The target is a DUF4123 domain-containing protein from Burkholderiaceae.

Target sequence: MHDDSGKERDDDDRPGLIMSPSIEAYFARRRPHTVPVRLYALFDGVLYQDRNGTVPDRTAACLALLDDTPDESVANAGPWLVDCEATSMLVNTALSSLAASSFGVSWLISAYPMTALADHLRANLDVELPDGQLALLRFHDARLMPSIASVMTPVQRLAFFVTVFDWLVECDGHLIEIARNAHPI

Starting minibinder sequence: SPRGFGLRLLSLESTLEIDPDGNKRLTTVTVLENTEGDVITIILTFYFDPDGKSVDEVVESVIEKNQ

Backbone model:
């Protein structure tokens, strides 16, 4: 007979994932759908380095999107994509810390695997100036993304967000929904 | 296409101002145009103390519809 209440643990419900409280709660509600989805983080390498002293190690789960482009020499300081379910606890802890700052992280929920999502995002990085020169469209900057998305036409939004179910920006513990695509339930 | 799925960047400019006490204000202005000719101006202002530590940031935007 037991009359001692044991310690209740909920870490068995989480396979080692560490993320901000806001996205943790959101993803838990979103995850049990008819198709498997994954959680990704999109962020600015400069902000990550400023917070953590270094950029992440490059792995199959941690990509600098400017790698293998003409802008590779500055890739550490550009957009990064992380598969939060495949990366290390060290990187997820760093991302949780970065998300605690205002506009530190964008969270993407997608059924696409890492390489397909990364390829789609990479294809949308360049914009043309009036003189024909190329510049970086900084949609990975969570401070700018709400405004960038707000000027898109419906057709532009469809094309840009086709690879994600949700695109969220975190600000002061709140999630801003940039995109939420329908899915069967 | 190298055009960011049809958005155009019309201008990107930055201005740094330093007051007599050493406080800094960095203002970045981004102007984008959609495929219908609507234009957004995005103003991102960073405030730094004299030691270079970020103390605030403000985002403002204005959309001008093409008629």
């Amino acid at each position: 007979m037991h009359d001692d209440s044991g310690k209740e643990r909920d870490d068995d419900d989480r396979p080692g994932l560490i993320m901000s409280p806001s996205i943790e709660a959101y993803f838990a509600r979103r995850r049990p759908h008819t198709v498997p989805v994954r959680l990704y983080a999109l962020f600015d390498g400069v902000l990550y380095q400023d917070r953590n002293g270094t950029v992440p190690d490059r792995t199959a789960a941690c990509l600098a999107l400017l790698d293998d482009t003409p802008d590779e020499s500055v890739a550490n300081a550009g957009p990064w994509l992380v598969d939060c379910e495949a990366t290390s606890m060290l990187v997820n802890t760093a991302l949780s810390s970065l998300a605690a700052s205002s506009f530190g992280v964008s969270w993407l929920i997608s059924a696409y695997p890492m390489t397909a999502l990364a390829d789609h995002l990479r294809a949308n990085l360049d914009v043309e100036l009036p003189d024909g020169q190329l510049a970086l469209l900084r949609f990975h900057d969570a401070r700018l993304m709400p405004s960038i998305a707000s000027v898109m036409t419906p057709v532009q939004r469809l094309a840009f967000f086709v690879t994600v179910f949700d695109w969220l920006v975190e600000c002061d513990g709140h999630l801003i929904e940039i995109a939420r695509n329908a899915h069967p339930i | 296409s190298p055009r960011g799925f049809g958005l155009r960047l019309l201008s990107l400019e930055s201005t740094l101002e330093i007051d007599p006490d050493g406080n800094k204000r960095l203002t970045t202005v981004t102007v984008l145009e959609n495929t219908e000719g609507d234009v957004i101006t995005i103003i991102l202002t960073f405030y730094f103390d004299p030691d270079g530590k970020s103390v605030d940031e403000v985002v403002e935007s204005v959309i001008e519809k093409n008629q």

All structures and effects on binding described here are computed predictions, presumably reasonable but not measured.

## Step 1: L7N

Binder residue L7 lies in a loop and rests against target M152. With L7N in place, the binder is predicted to fall far short of the parent sequence, meaning the best design so far. The variant has no reliable bound pose, probably because a polar amide is a poor substitute for leucine beside methionine. L7 stays.

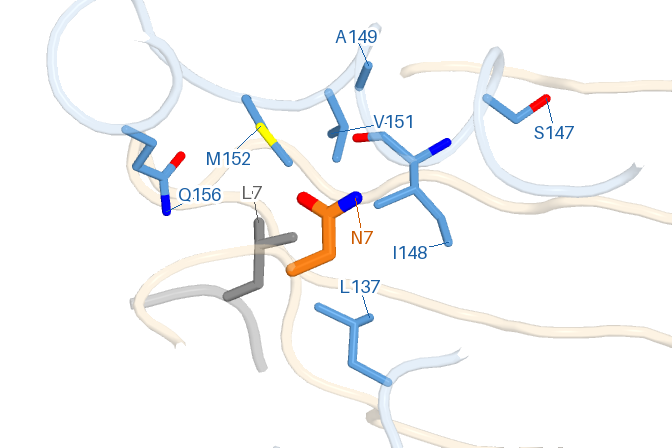
L7N laid onto the parent pose, with the old side chain gray, the new one orange, and target residues, including V151 and M152, blue. Here and below, any dashes link polar atoms that lie close in one sampled model; some don't hold up in repeat predictions, and the text doesn't count them.

## Step 2: F5Y and L9Q

The binder's loop residue F5 contacts target N124, L137 and F160, while L9, on its first strand, meets target V127 and L129. The double variant, modelled with the target, seems a far weaker binder and is dropped. No dependable pose emerges. Both replacements bring polar groups to largely nonpolar surfaces, so either could be responsible.

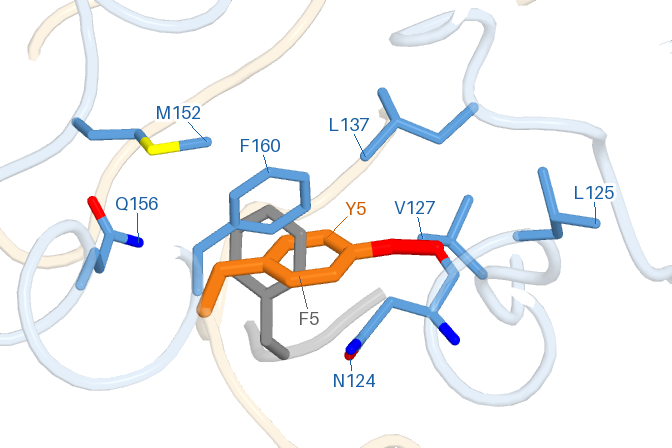
F5Y among target residues including N124, L137 and F160.

## Step 3: L9R

L9R alone changes the binder leucine that covers target V127 and L129. Its predicted effect is to weaken binding greatly, and L9 is retained. The binder's placement becomes uncertain, which suggests that this hydrophobic patch accommodates a charged side chain poorly.

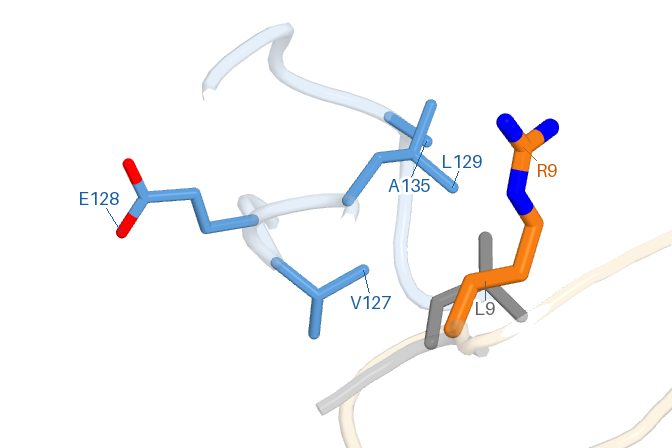
L9R laid onto the parent pose, near target V127, E128 and L129.

## Step 4: I40R and I63V

On the binder's third strand, I40 touches target S147 and V151; on its fourth, I63 touches target S150. Carrying both replacements, the binder is expected to engage the target far less readily, and neither is kept. The complex cannot be modelled with confidence. A charge beside V151 is a plausible cause, though shortening residue 63 may contribute.

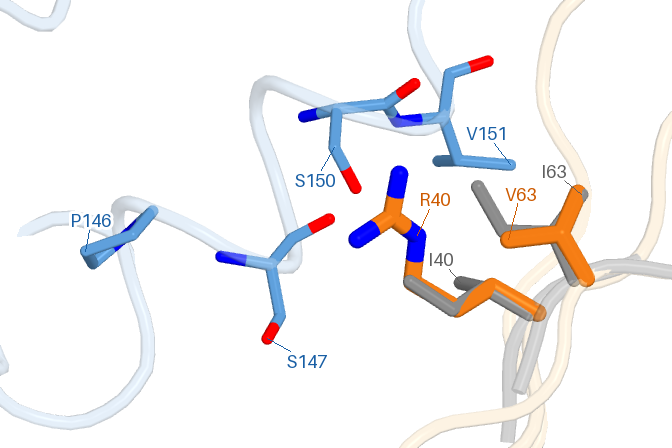
I40R and I63V laid onto the parent pose, near target S147, S150 and V151.

## Step 5: N34L

N34, on the binder's second strand, hydrogen-bonds to the backbone of target V151 and lies against V151 and T153. The prediction for N34L is a severely impaired binder, so N34 remains. No trustworthy pose is found. Leucine is similar in size but has no hydrogen-bonding group in its side chain, so the amide probably matters.

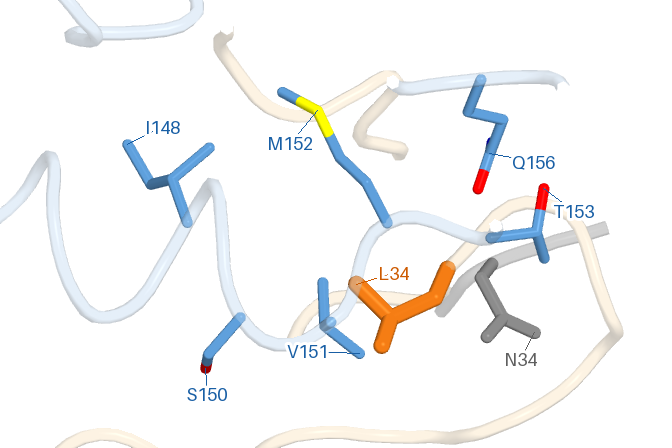
N34L laid onto the parent pose, near target V151 and T153.

## Step 6: V59R

Binder V59, on the fourth strand, sits against target R143. The computed verdict on V59R is greatly reduced binding, and valine stays. The variant lacks a well-defined pose, plausibly because the two arginines repel each other.

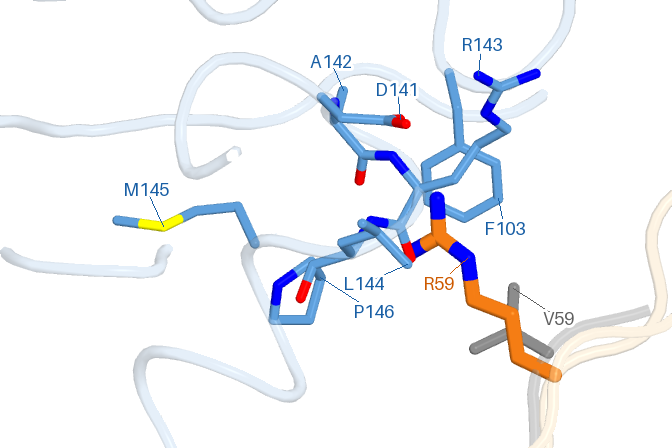
V59R laid onto the parent pose, near target D141, R143 and L144.

## Step 7: F5T

F5T shrinks the binder side chain facing target N124, L137 and F160. With it in place, the binder is predicted to outperform the parent sequence, and the replacement is carried forward.

T5 keeps all three contacts and adds a backbone hydrogen bond to target Q156. Binder L7 now reaches target L137, and binder L9 forms a backbone-to-backbone hydrogen bond with target E128, although binder V59 loses touch with target R143. The smaller residue may let the loop and first strand settle closer to the target.

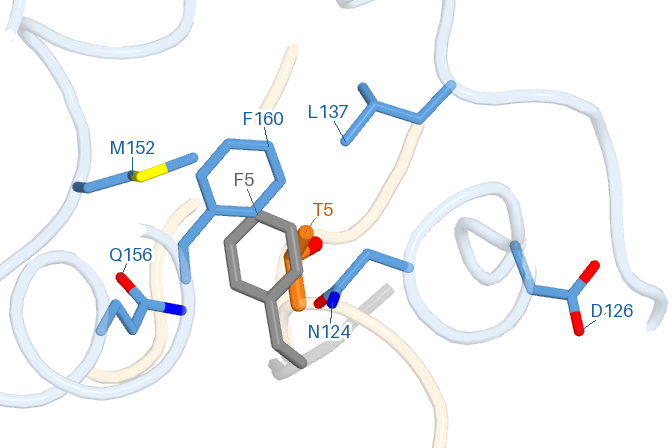
F5T with target N124, L137, Q156 and F160.

## Step 8: L7T

Binder L7 now bridges target L137 and M152. Modelled in the complex, the L7T variant appears a far weaker binder and is set aside. Like L7N, it has no reliable pose, suggesting that this site needs leucine's nonpolar bulk.

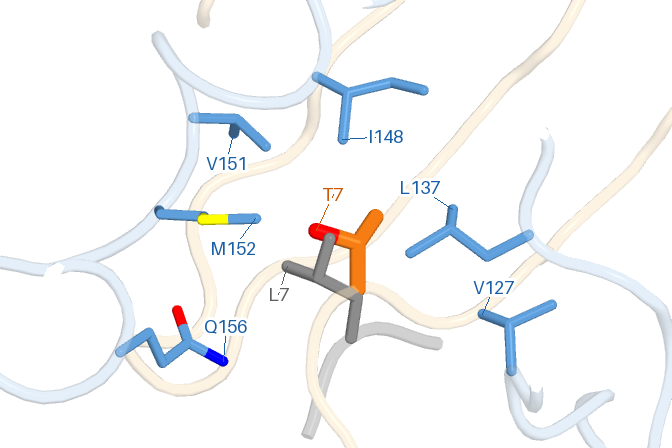
L7T laid onto the parent pose, near target L137 and M152.

## Step 9: E57A

E57, on the binder's fourth strand, forms a salt bridge with target R143. What E57A does to predicted binding is weaken it, so the parent sequence stands. Alanine makes no consistent target contact, and binder L7 also loses target L137. Removing the arginine's polar partner is the likeliest cost.

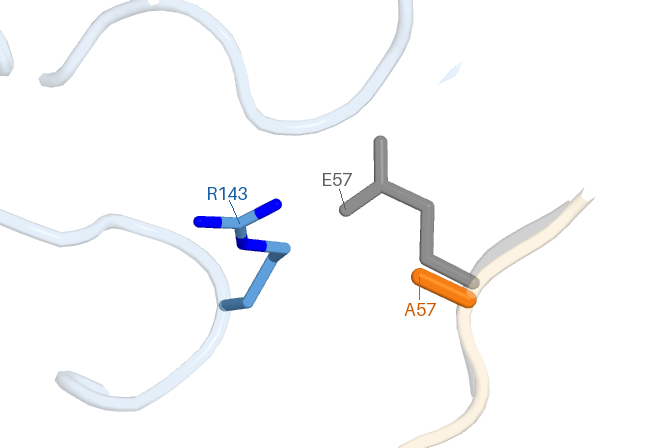
E57A with target R143.

## Step 10: T35D and F46Y

The binder's loop residue T35 only grazes target T153 and Q156, while F46, on its third strand, leans on target R143. With these replacements, the binder is expected to bind less readily, and both are dropped. D35 contacts and hydrogen-bonds to Q156, but Y46 has no lasting target contact. The loss at R143 may outweigh the new bond, though the two effects cannot be separated.

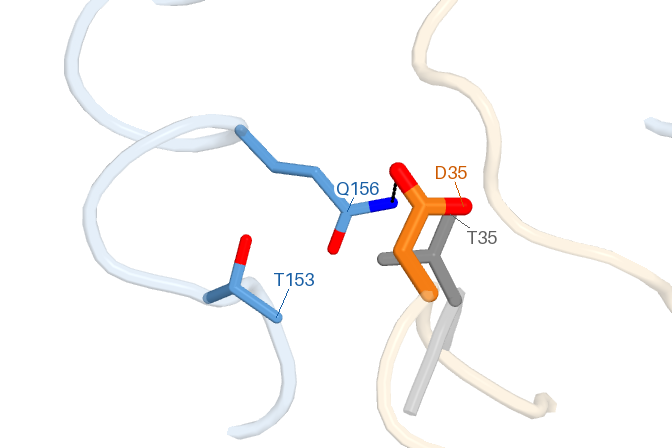
T35D with target T153 and Q156.

## Step 11: E57S and I63L

Both replacements fall on the binder's fourth strand, where E57 pairs with target R143 and I63 touches target S150. The prediction for this variant is an improved binder, and it becomes the parent sequence.

S57 hydrogen-bonds to R143, L63 shifts to target V151, and binder N34 gains contact with V151 relative to the previous parent. Unlike alanine, serine preserves a polar link to the arginine, and leucine finds a more hydrophobic partner. Either or both may explain the gain.

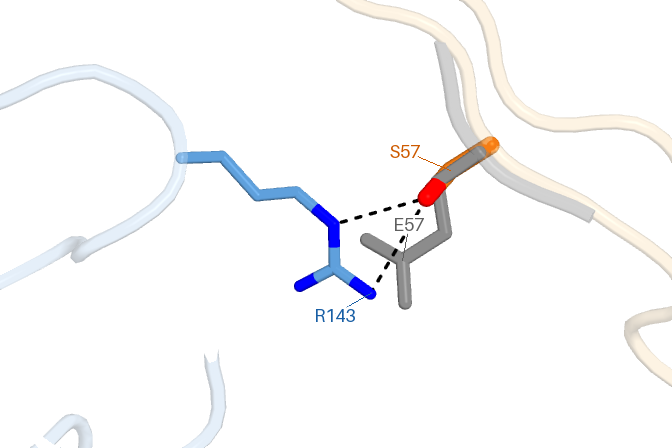
E57S with target R143.

## Step 12: R3Y

R3, in the binder's opening loop, just brushes target D126 and E128. The verdict on R3Y is sharply reduced binding in the model, and R3 is kept. Tyrosine finds no steady contact. Such faint contacts do not explain so large a loss, though longer-range attraction between arginine and the two acidic residues might.

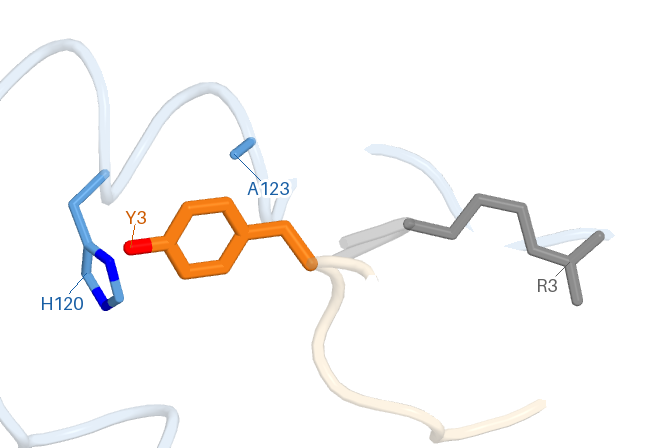
R3Y, with the parent binder laid onto the variant's pose, and target H120 and A123.

## Step 13: T5H and E36L

Binder T5 touches target N124, L137 and F160 and bonds through its backbone to Q156; binder E36, in another loop, touches target T153. With T5H and E36L in place, the binder is predicted to underperform the parent sequence, and neither is adopted.

H5 keeps those interactions, reaches target V127 and hydrogen-bonds to the backbone of target N124 and D126. L36 still meets T153. These richer contacts leave the decline unexplained.

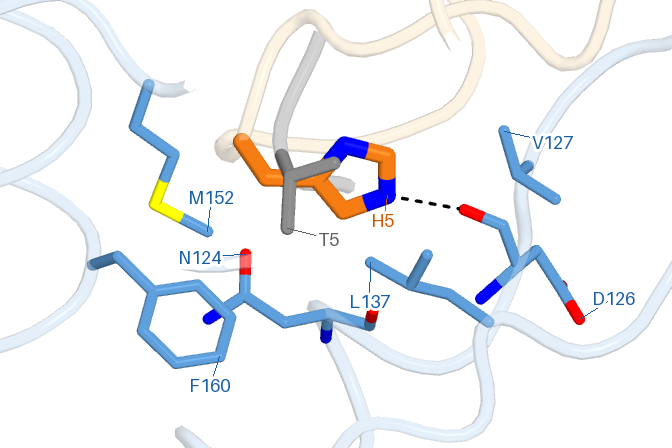
T5H with target N124, D126, V127 and F160.

## Step 14: T5I and G6R

Binder T5 occupies the site at target N124, L137 and F160, and both it and neighbouring G6 make backbone hydrogen bonds to target Q156. The modelled double variant seems about as good a binder as the parent sequence, which is retained.

I5 lies against target M152, Q156 and F160, with a backbone hydrogen bond to N124, while R6 only skims the target. Binder L7 trades its M152 contact for a backbone-to-backbone bond with target E128. The loop apparently rearranges, with gains offsetting losses.

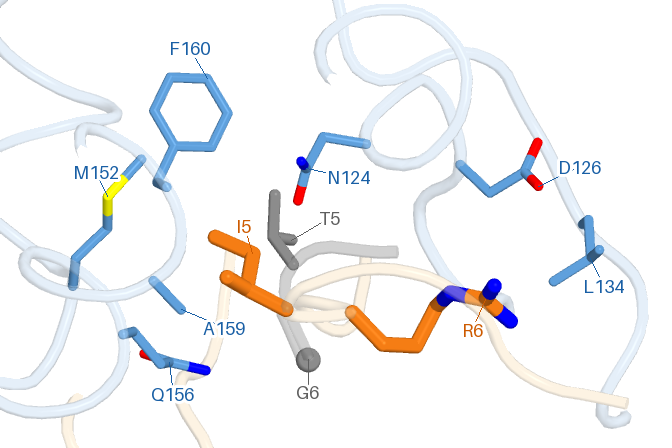
T5I and G6R with target N124, M152, Q156 and F160.

## Step 15: R3H and T5S

Binder R3 lightly touches target D126 and E128, and T5 sits against target N124, L137 and F160. The predicted effect of the two replacements is to weaken binding, so both are discarded. H3 has no steady contact, and S5 barely reaches threonine's partners. Losing the positive charge, threonine's methyl group, or both could account for this.

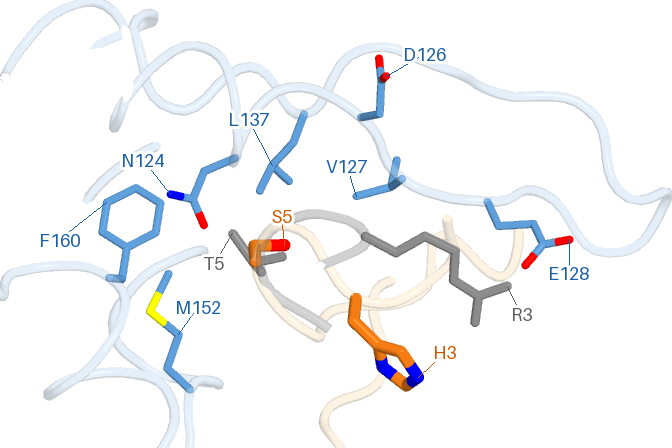
R3H and T5S with target N124, D126, E128, L137 and F160.

## Step 16: F46E

Binder F46 rests its aromatic side chain against target R143. Carrying F46E, the binder is expected to bind far more readily, and the replacement is kept. E46 forms a salt bridge with R143, which probably suits the arginine better than a ring does. With serine at binder position 57, this restores a charged partner from a different strand.

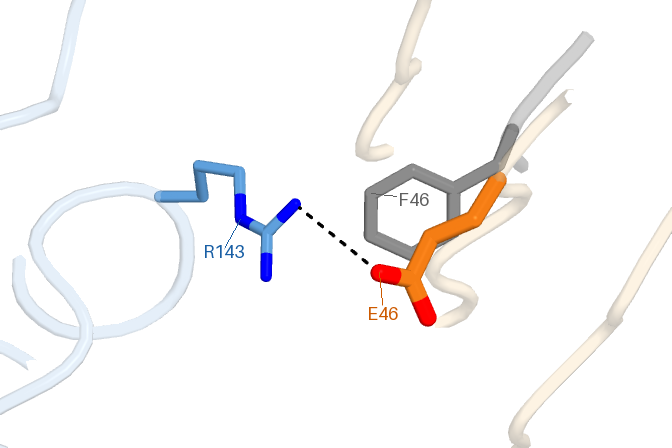
F46E with target R143.

## What the target asks of a binder

The best design overall carries F5T, F46E, E57S and I63L. It is predicted to bind far better than the starting sequence, with a confidently modelled interface.

Final sequence: SPRGTGLRLLSLESTLEIDPDGNKRLTTVTVLENTEGDVITIILTEYFDPDGKSVDSVVESVLEKNQ

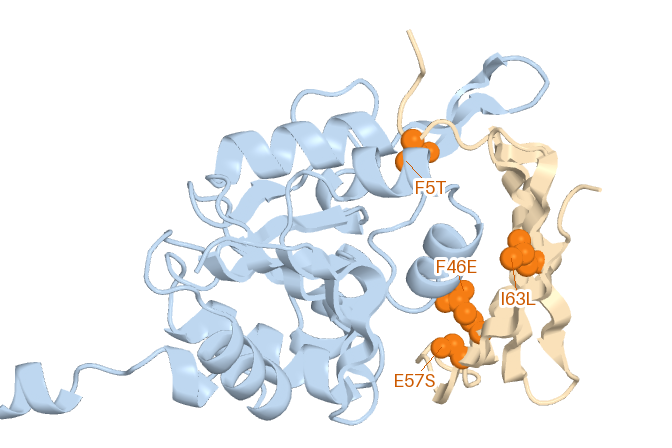
The whole final complex, with the target pale blue, the binder pale orange, and side chains that differ from the start as orange spheres.

The predictions favor a hydrophobic centre. In the final complex, binder L7 meets target V151 and M152, and binder L9 covers target V127 and L129 while pairing with the backbone of E128. Polar or charged replacements at these leucines are best avoided. Binder I40 and L63 also contact V151, although neither position is varied alone. At binder position 5, compact, branched threonine is preferred to phenylalanine, and isoleucine appears tolerated alongside G6R.

Around this centre, the predictions favor matched polar groups: binder N34 for the backbone of target V151, and binder R3, which forms a salt bridge with target E128 in the final complex. Target R143 is best served by glutamate at binder position 46. Serine at 57 accompanies it, though its hydrogen bond is absent from the final interface. The predictions disfavor placing arginine near R143 at position 59, leaving R143 without a polar partner, or exchanging N34 for leucine or R3 for tyrosine.